# A helical minibinder for a sporulation inhibitor

The target was an inhibitor of the KinA pathway to sporulation, a predicted exonuclease from Eubacteriales.

Target sequence: MLIFVDFEATCWDKNEKYKRPHAEIIEIGAVATGQNLKEIGKFSAVIRPEIEPVLSDYCKELTGLSQSDVENGIDFNRAIDLFYQWIIQYQTTQSPILYTWGNYDTFLLKRSLRRHRTKNKDFLNIIHKEGLIDLQEQFMKFTALPSSSCNLVKALQIIRKNYHGTIHRSVDDAANMIKLYRYLNKS

Starting binder: SGFTKEDIEILYELMKQLAKLQEKLKDHLENGDPGDEDRRYDLIDNIMLTQFAIKDVIDEALQ

The target site centred on the aromatic rings of Y104 and F107, bordered by R111, R114 and R117. Nearby lay the stretch from K14 to A23 and a loop carrying S148 and S149. The 63-residue binder, initially the current lead, met this surface with helix 2. All structures and binding outcomes here were computed, and none was tested experimentally.

## Helix 2 and the central face

The first substitution was A53→I, at a helix 2 alanine that only grazed target R20. By the model, the variant was far less likely to bind. No reliable pose emerged, perhaps because a branched side chain needed more room than this position offered.

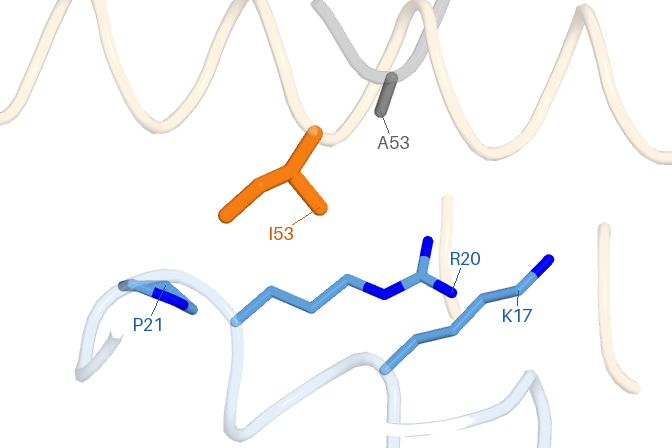
A53→I near target K17, R20 and P21, with the old side chain gray, the new one orange and target residues blue. Each close-up shows one of several predicted models, with close polar atoms joined by dashes; the description keeps to bonds found in a majority of the models.

In F52→Q/Q63→W, binder F52 had rested against target N103, Y104 and F107, while the terminal Q63 had brushed target K154. Predicted binding fell sharply, leaving no dependable structure. Losing an aromatic ring from the centre was a plausible cause, although the added tryptophan could also have contributed.

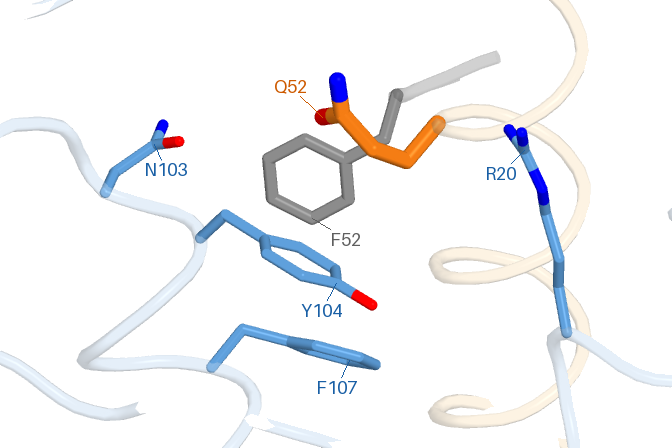
F52→Q beside target R20, N103, Y104 and F107.

D45→Y/D56→Y replaced two helix 2 aspartates. D45 had lain against target F107 and R111 and formed a salt bridge with R114, and D56 had paired with target R20. The model judged binding much less likely and could not place the binder with confidence. Exchanging small acids for bulky rings probably suited the arginines poorly, but the two effects could not be separated.

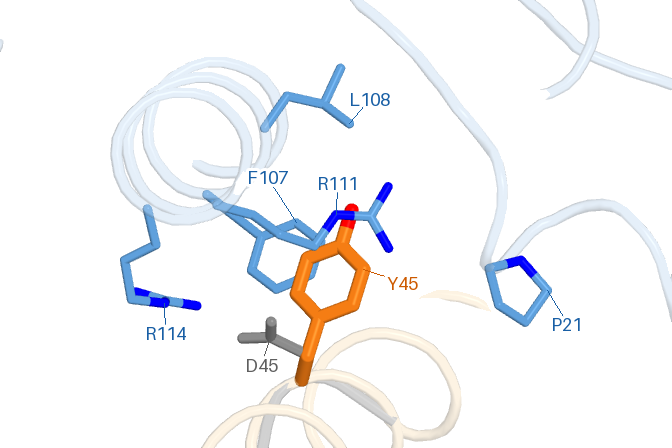
D45→Y laid onto the earlier pose, near target F107, R111 and R114.

## Helix 1 and the edge of the central face

L21→F altered a helix 1 leucine with no lasting target contact. The predicted chance of binding was essentially unchanged, and the variant was set aside. The phenylalanine also stayed clear of the target, which probably explained the indifference.

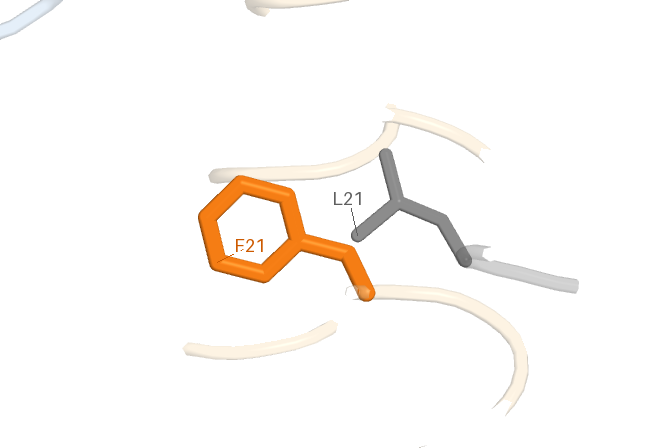
L21→F, with no target residue close enough to be drawn.

On helix 2, L49→Q replaced a leucine that touched target R20, P21 and F107. The variant was about as likely to bind, by the model, so the lead kept leucine. Glutamine lay against target P21, Y104 and F107 and hydrogen-bonded to Y104. The pose shifted, bringing binder D7, I10 and E13 against target K14, N15 and Y18, respectively, without a net benefit.

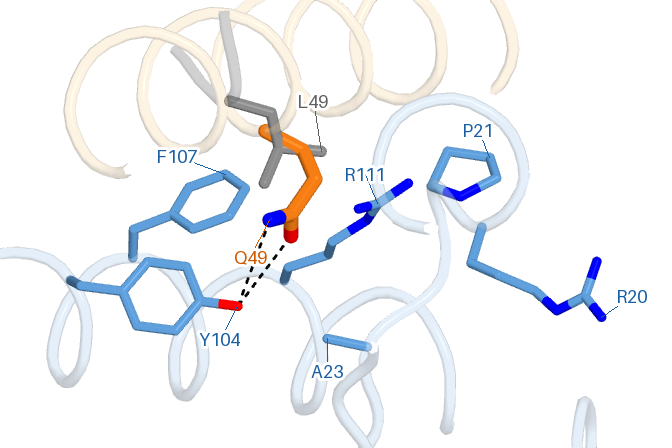
L49→Q among target R20, P21, Y104, F107 and R111.

I10→A/E13→K changed two helix 1 residues that had no steady hold on the target in the lead. Binding became more likely in the model, and this variant became the current lead. A10 nestled against target K14 and N15, K13 lay on target Y18, and binder E6 and A10 both made backbone hydrogen bonds to N15. Alanine may have allowed a close approach while lysine offered the ring a long, positively charged side chain, though both substitutions arrived together.

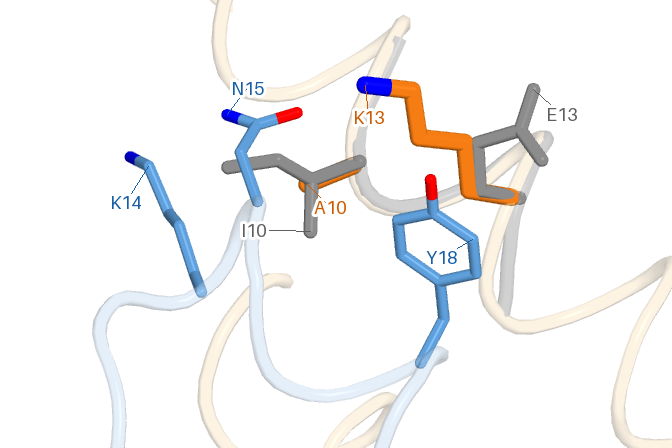
I10→A/E13→K near target K14, N15 and Y18, with the old binder laid onto the new pose.

## Contacts around target N15, Y18 and Y104

E6→D/L14→M came next. Binder E6 had touched target K14 and made its backbone bond to N15, despite sitting near the like-charged target D13, and binder L14 had leaned on target K17 and Y18. The model rated the variant less likely to bind. M14 kept both partners, but D6 scarcely reached N15 and binder A10 no longer packed against it. Looser contact with this loop may have been responsible, though neither substitution was tested alone.

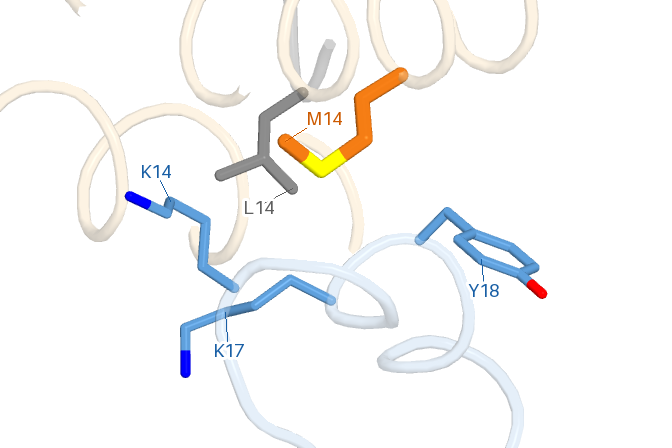
L14→M beside target K14, K17 and Y18.

A10→L enlarged the binder residue tucked against target K14 and N15. The modelled likelihood of binding dropped steeply. Leucine touched target K14 and Y18, but both backbone hydrogen bonds to N15 disappeared. The larger side chain probably held helix 1 away from the loop.

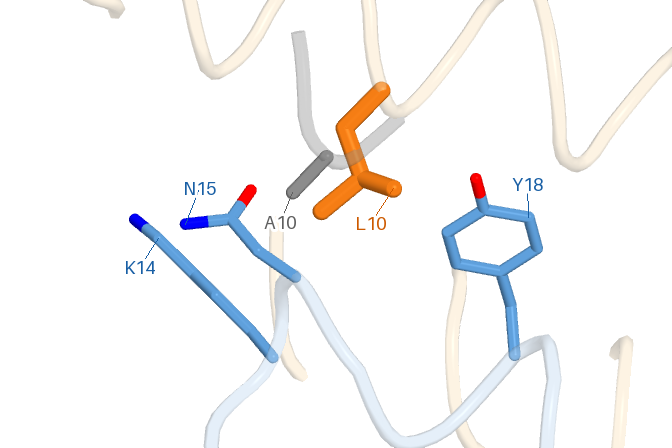
A10→L beside target K14, N15 and Y18.

L49→M returned to helix 2, where the leucine now contacted target H22, Y104, F107 and R111. The prediction hardly moved, and the lead stood. Methionine settled against target P21, A23, Y104 and F107, while binder D42 lost a salt bridge to target R115. One flexible or branched hydrophobic chain apparently served about as well as the other.

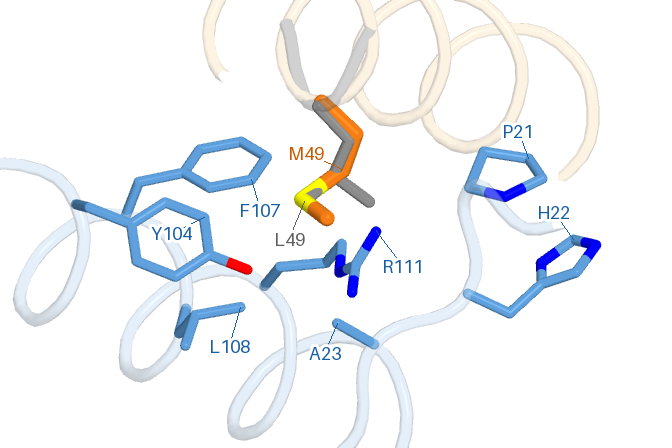
L49→M among target P21, H22, A23, Y104, F107 and R111.

K13→E restored the original glutamate in place of the lysine on target Y18, while keeping A10. This variant was far less likely to bind, by the model. E13 found no stable partner, and both backbone bonds to target N15 were lost. The earlier gain therefore appeared to depend on lysine, possibly through attraction between its positive charge and the aromatic ring.

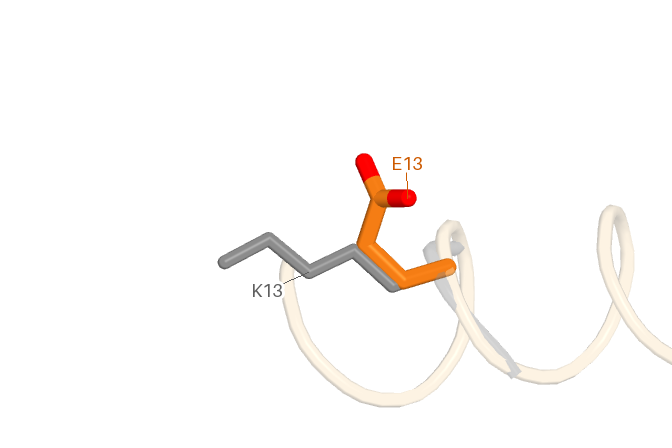
K13→E with the old binder laid onto the new pose and no target residue close enough to be drawn.

F52→Y added a hydroxyl to the binder ring that sat against target N103, Y104 and F107. Predicted binding stayed level, and phenylalanine was retained. Tyrosine preserved the contacts with both target rings and hydrogen-bonded to N103, suggesting that aromatic packing mattered more than the extra bond.

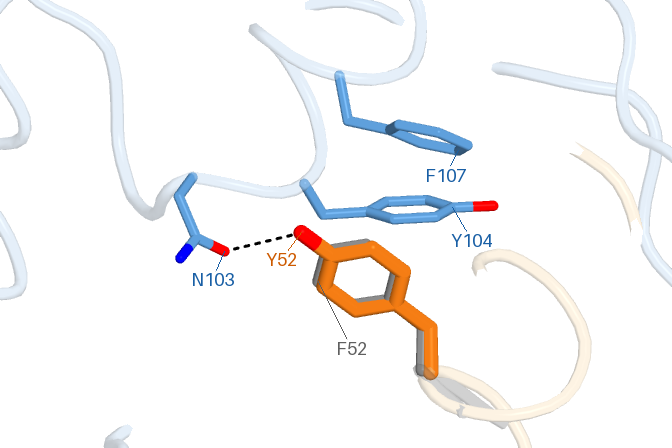
F52→Y against target N103, Y104 and F107.

L14→E put an acid where the binder's leucine had covered target K17 and Y18. Binding became less likely, according to the model. Despite the nearby lysine, glutamate made no persistent contact. The pose shifted and binder E6 lost its hold on target K14 and N15, consistent with a need for nonpolar surface at position 14.

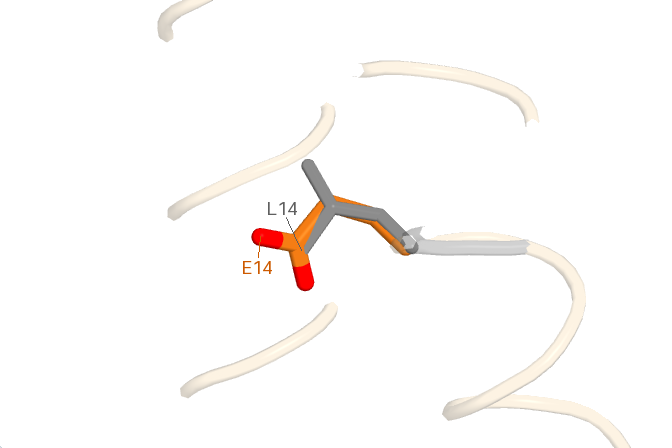
L14→E with the old binder laid onto the new pose and no target residue close enough to be drawn.

## Along helix 2 and across to helix 1

K55→Q replaced a helix 2 lysine that hydrogen-bonded to target S148. The model saw little difference, and the variant was not adopted. Glutamine made no steady contact, so that bond seemed dispensable. The backbone bonds to target N15 also vanished, while binder Q17 gained a bond to the backbone of target Y18 and binder L49 picked up target R20 and P21, perhaps in compensation.

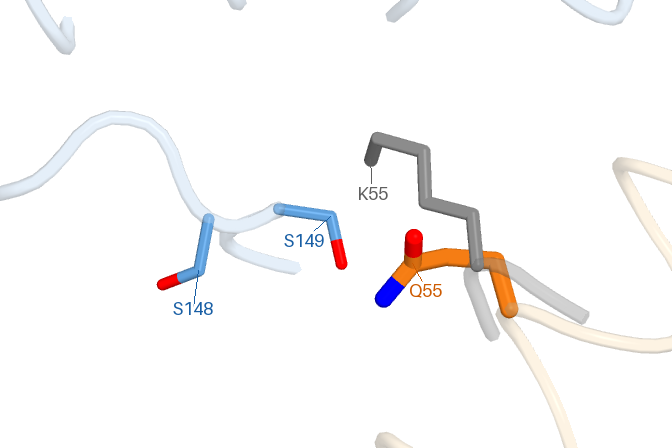
K55→Q near target S148 and S149.

L49→Q was then tried on the lead carrying A10 and K13, in which the leucine touched target H22, Y104, F107 and R111. This time the variant was more likely to bind, by the model, and it became the current lead. Glutamine packed against target P21, Y104 and F107 and hydrogen-bonded to both Y104 and R111. The R111 bond had been absent when the same substitution made no difference, so the revised helix 1 may have positioned the amide to reach both partners.

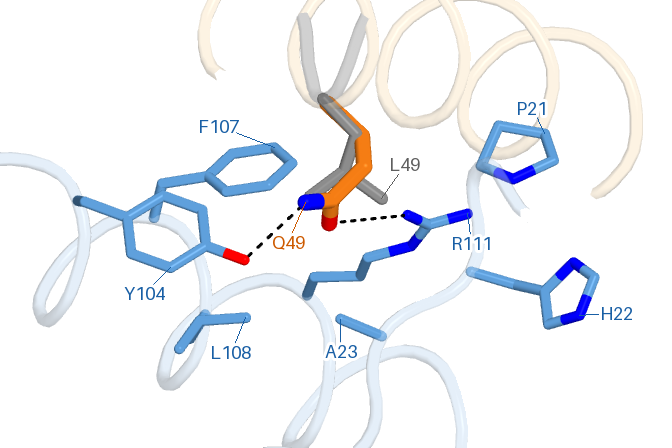
L49→Q among target P21, Y104, F107 and R111.

In A10→Q/Q49→E, the alanine against target K14 and N15 was replaced along with the glutamine bonded to target Y104 and R111. The predicted chance of binding declined. E49 kept the Y104 bond and formed salt bridges with target K17 and R111, but binder D45 lost its own bridge to R111, and Q10 touched only K14. Bulk at position 10 or competition between the acids could have outweighed the new charge pairs.

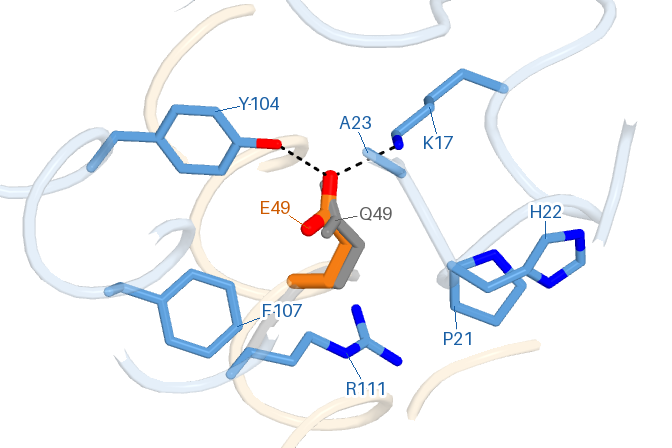
Q49→E among target K17, P21, Y104, F107 and R111.

K13→V/D38→E changed the binder's lysine on target Y18 and its helix 2 aspartate paired with target R117. The model found this variant less likely to bind. Both contacts survived, although binder A10 stopped packing against target N15. Valine may have been a poor stand-in for the long, charged lysine, but an effect of the longer acid could not be excluded.

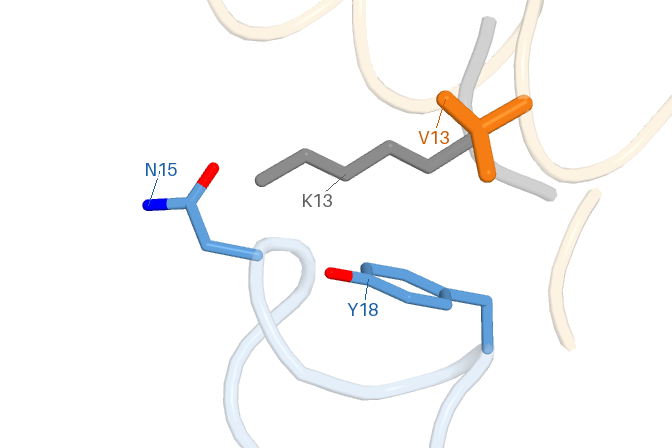
K13→V near target N15 and Y18.

M48→G removed a helix 2 side chain that rested on target F107. Modelled binding was about the same, and methionine stayed. Glycine made only glancing contact with F107, and binder D45 lost its packing on F107 and its salt bridge to R111. The contacts did not explain why these losses cost so little.

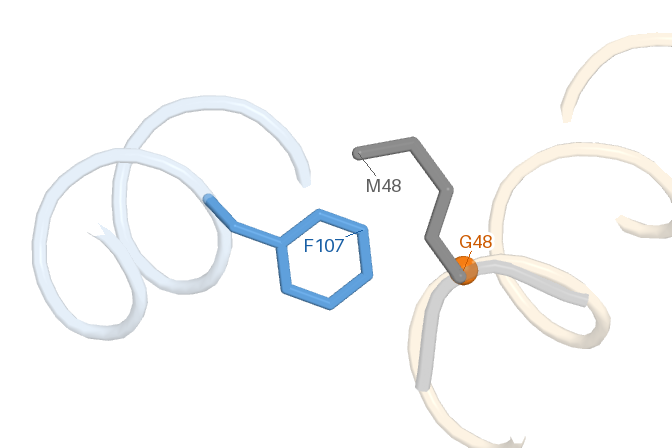
M48→G beside target F107.

## The assembled interface

The best design carried I10→A/E13→K/L49→Q. It had a confidently predicted interface and was far more likely to bind than the starting design, by the model.

Final binder: SGFTKEDIEALYKLMKQLAKLQEKLKDHLENGDPGDEDRRYDLIDNIMQTQFAIKDVIDEALQ

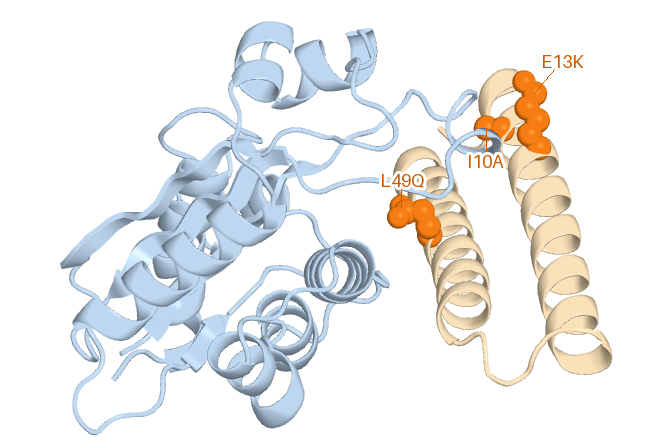
The final complex, with the target pale blue, the binder pale orange and side chains that differ from the start shown as orange spheres.

On helix 2, the predictions favored an aromatic residue at binder position 52, either phenylalanine or tyrosine, against target Y104 and F107. Once helix 1 was engaged, they favored glutamine at 49, bonding to target Y104 and R111. Binder D38, D42 and D45 complemented target R117, R111 and R114, and D59 bonded to the serine loop, although none of these acids was tested alone.

On helix 1, the predictions favored a small alanine at 10 beside target N15, lysine at 13 on target Y18, and a nonpolar residue such as leucine at 14 against target K17 and Y18. Binder positions 21, 48 and 55 tolerated the substitutions tried. The changes to avoid, by the model, were added bulk at 10 or 53, glutamate at 13 or 14, and, less certainly, loss of the ring at 52 or large aromatics in place of the acids at 45 and 56.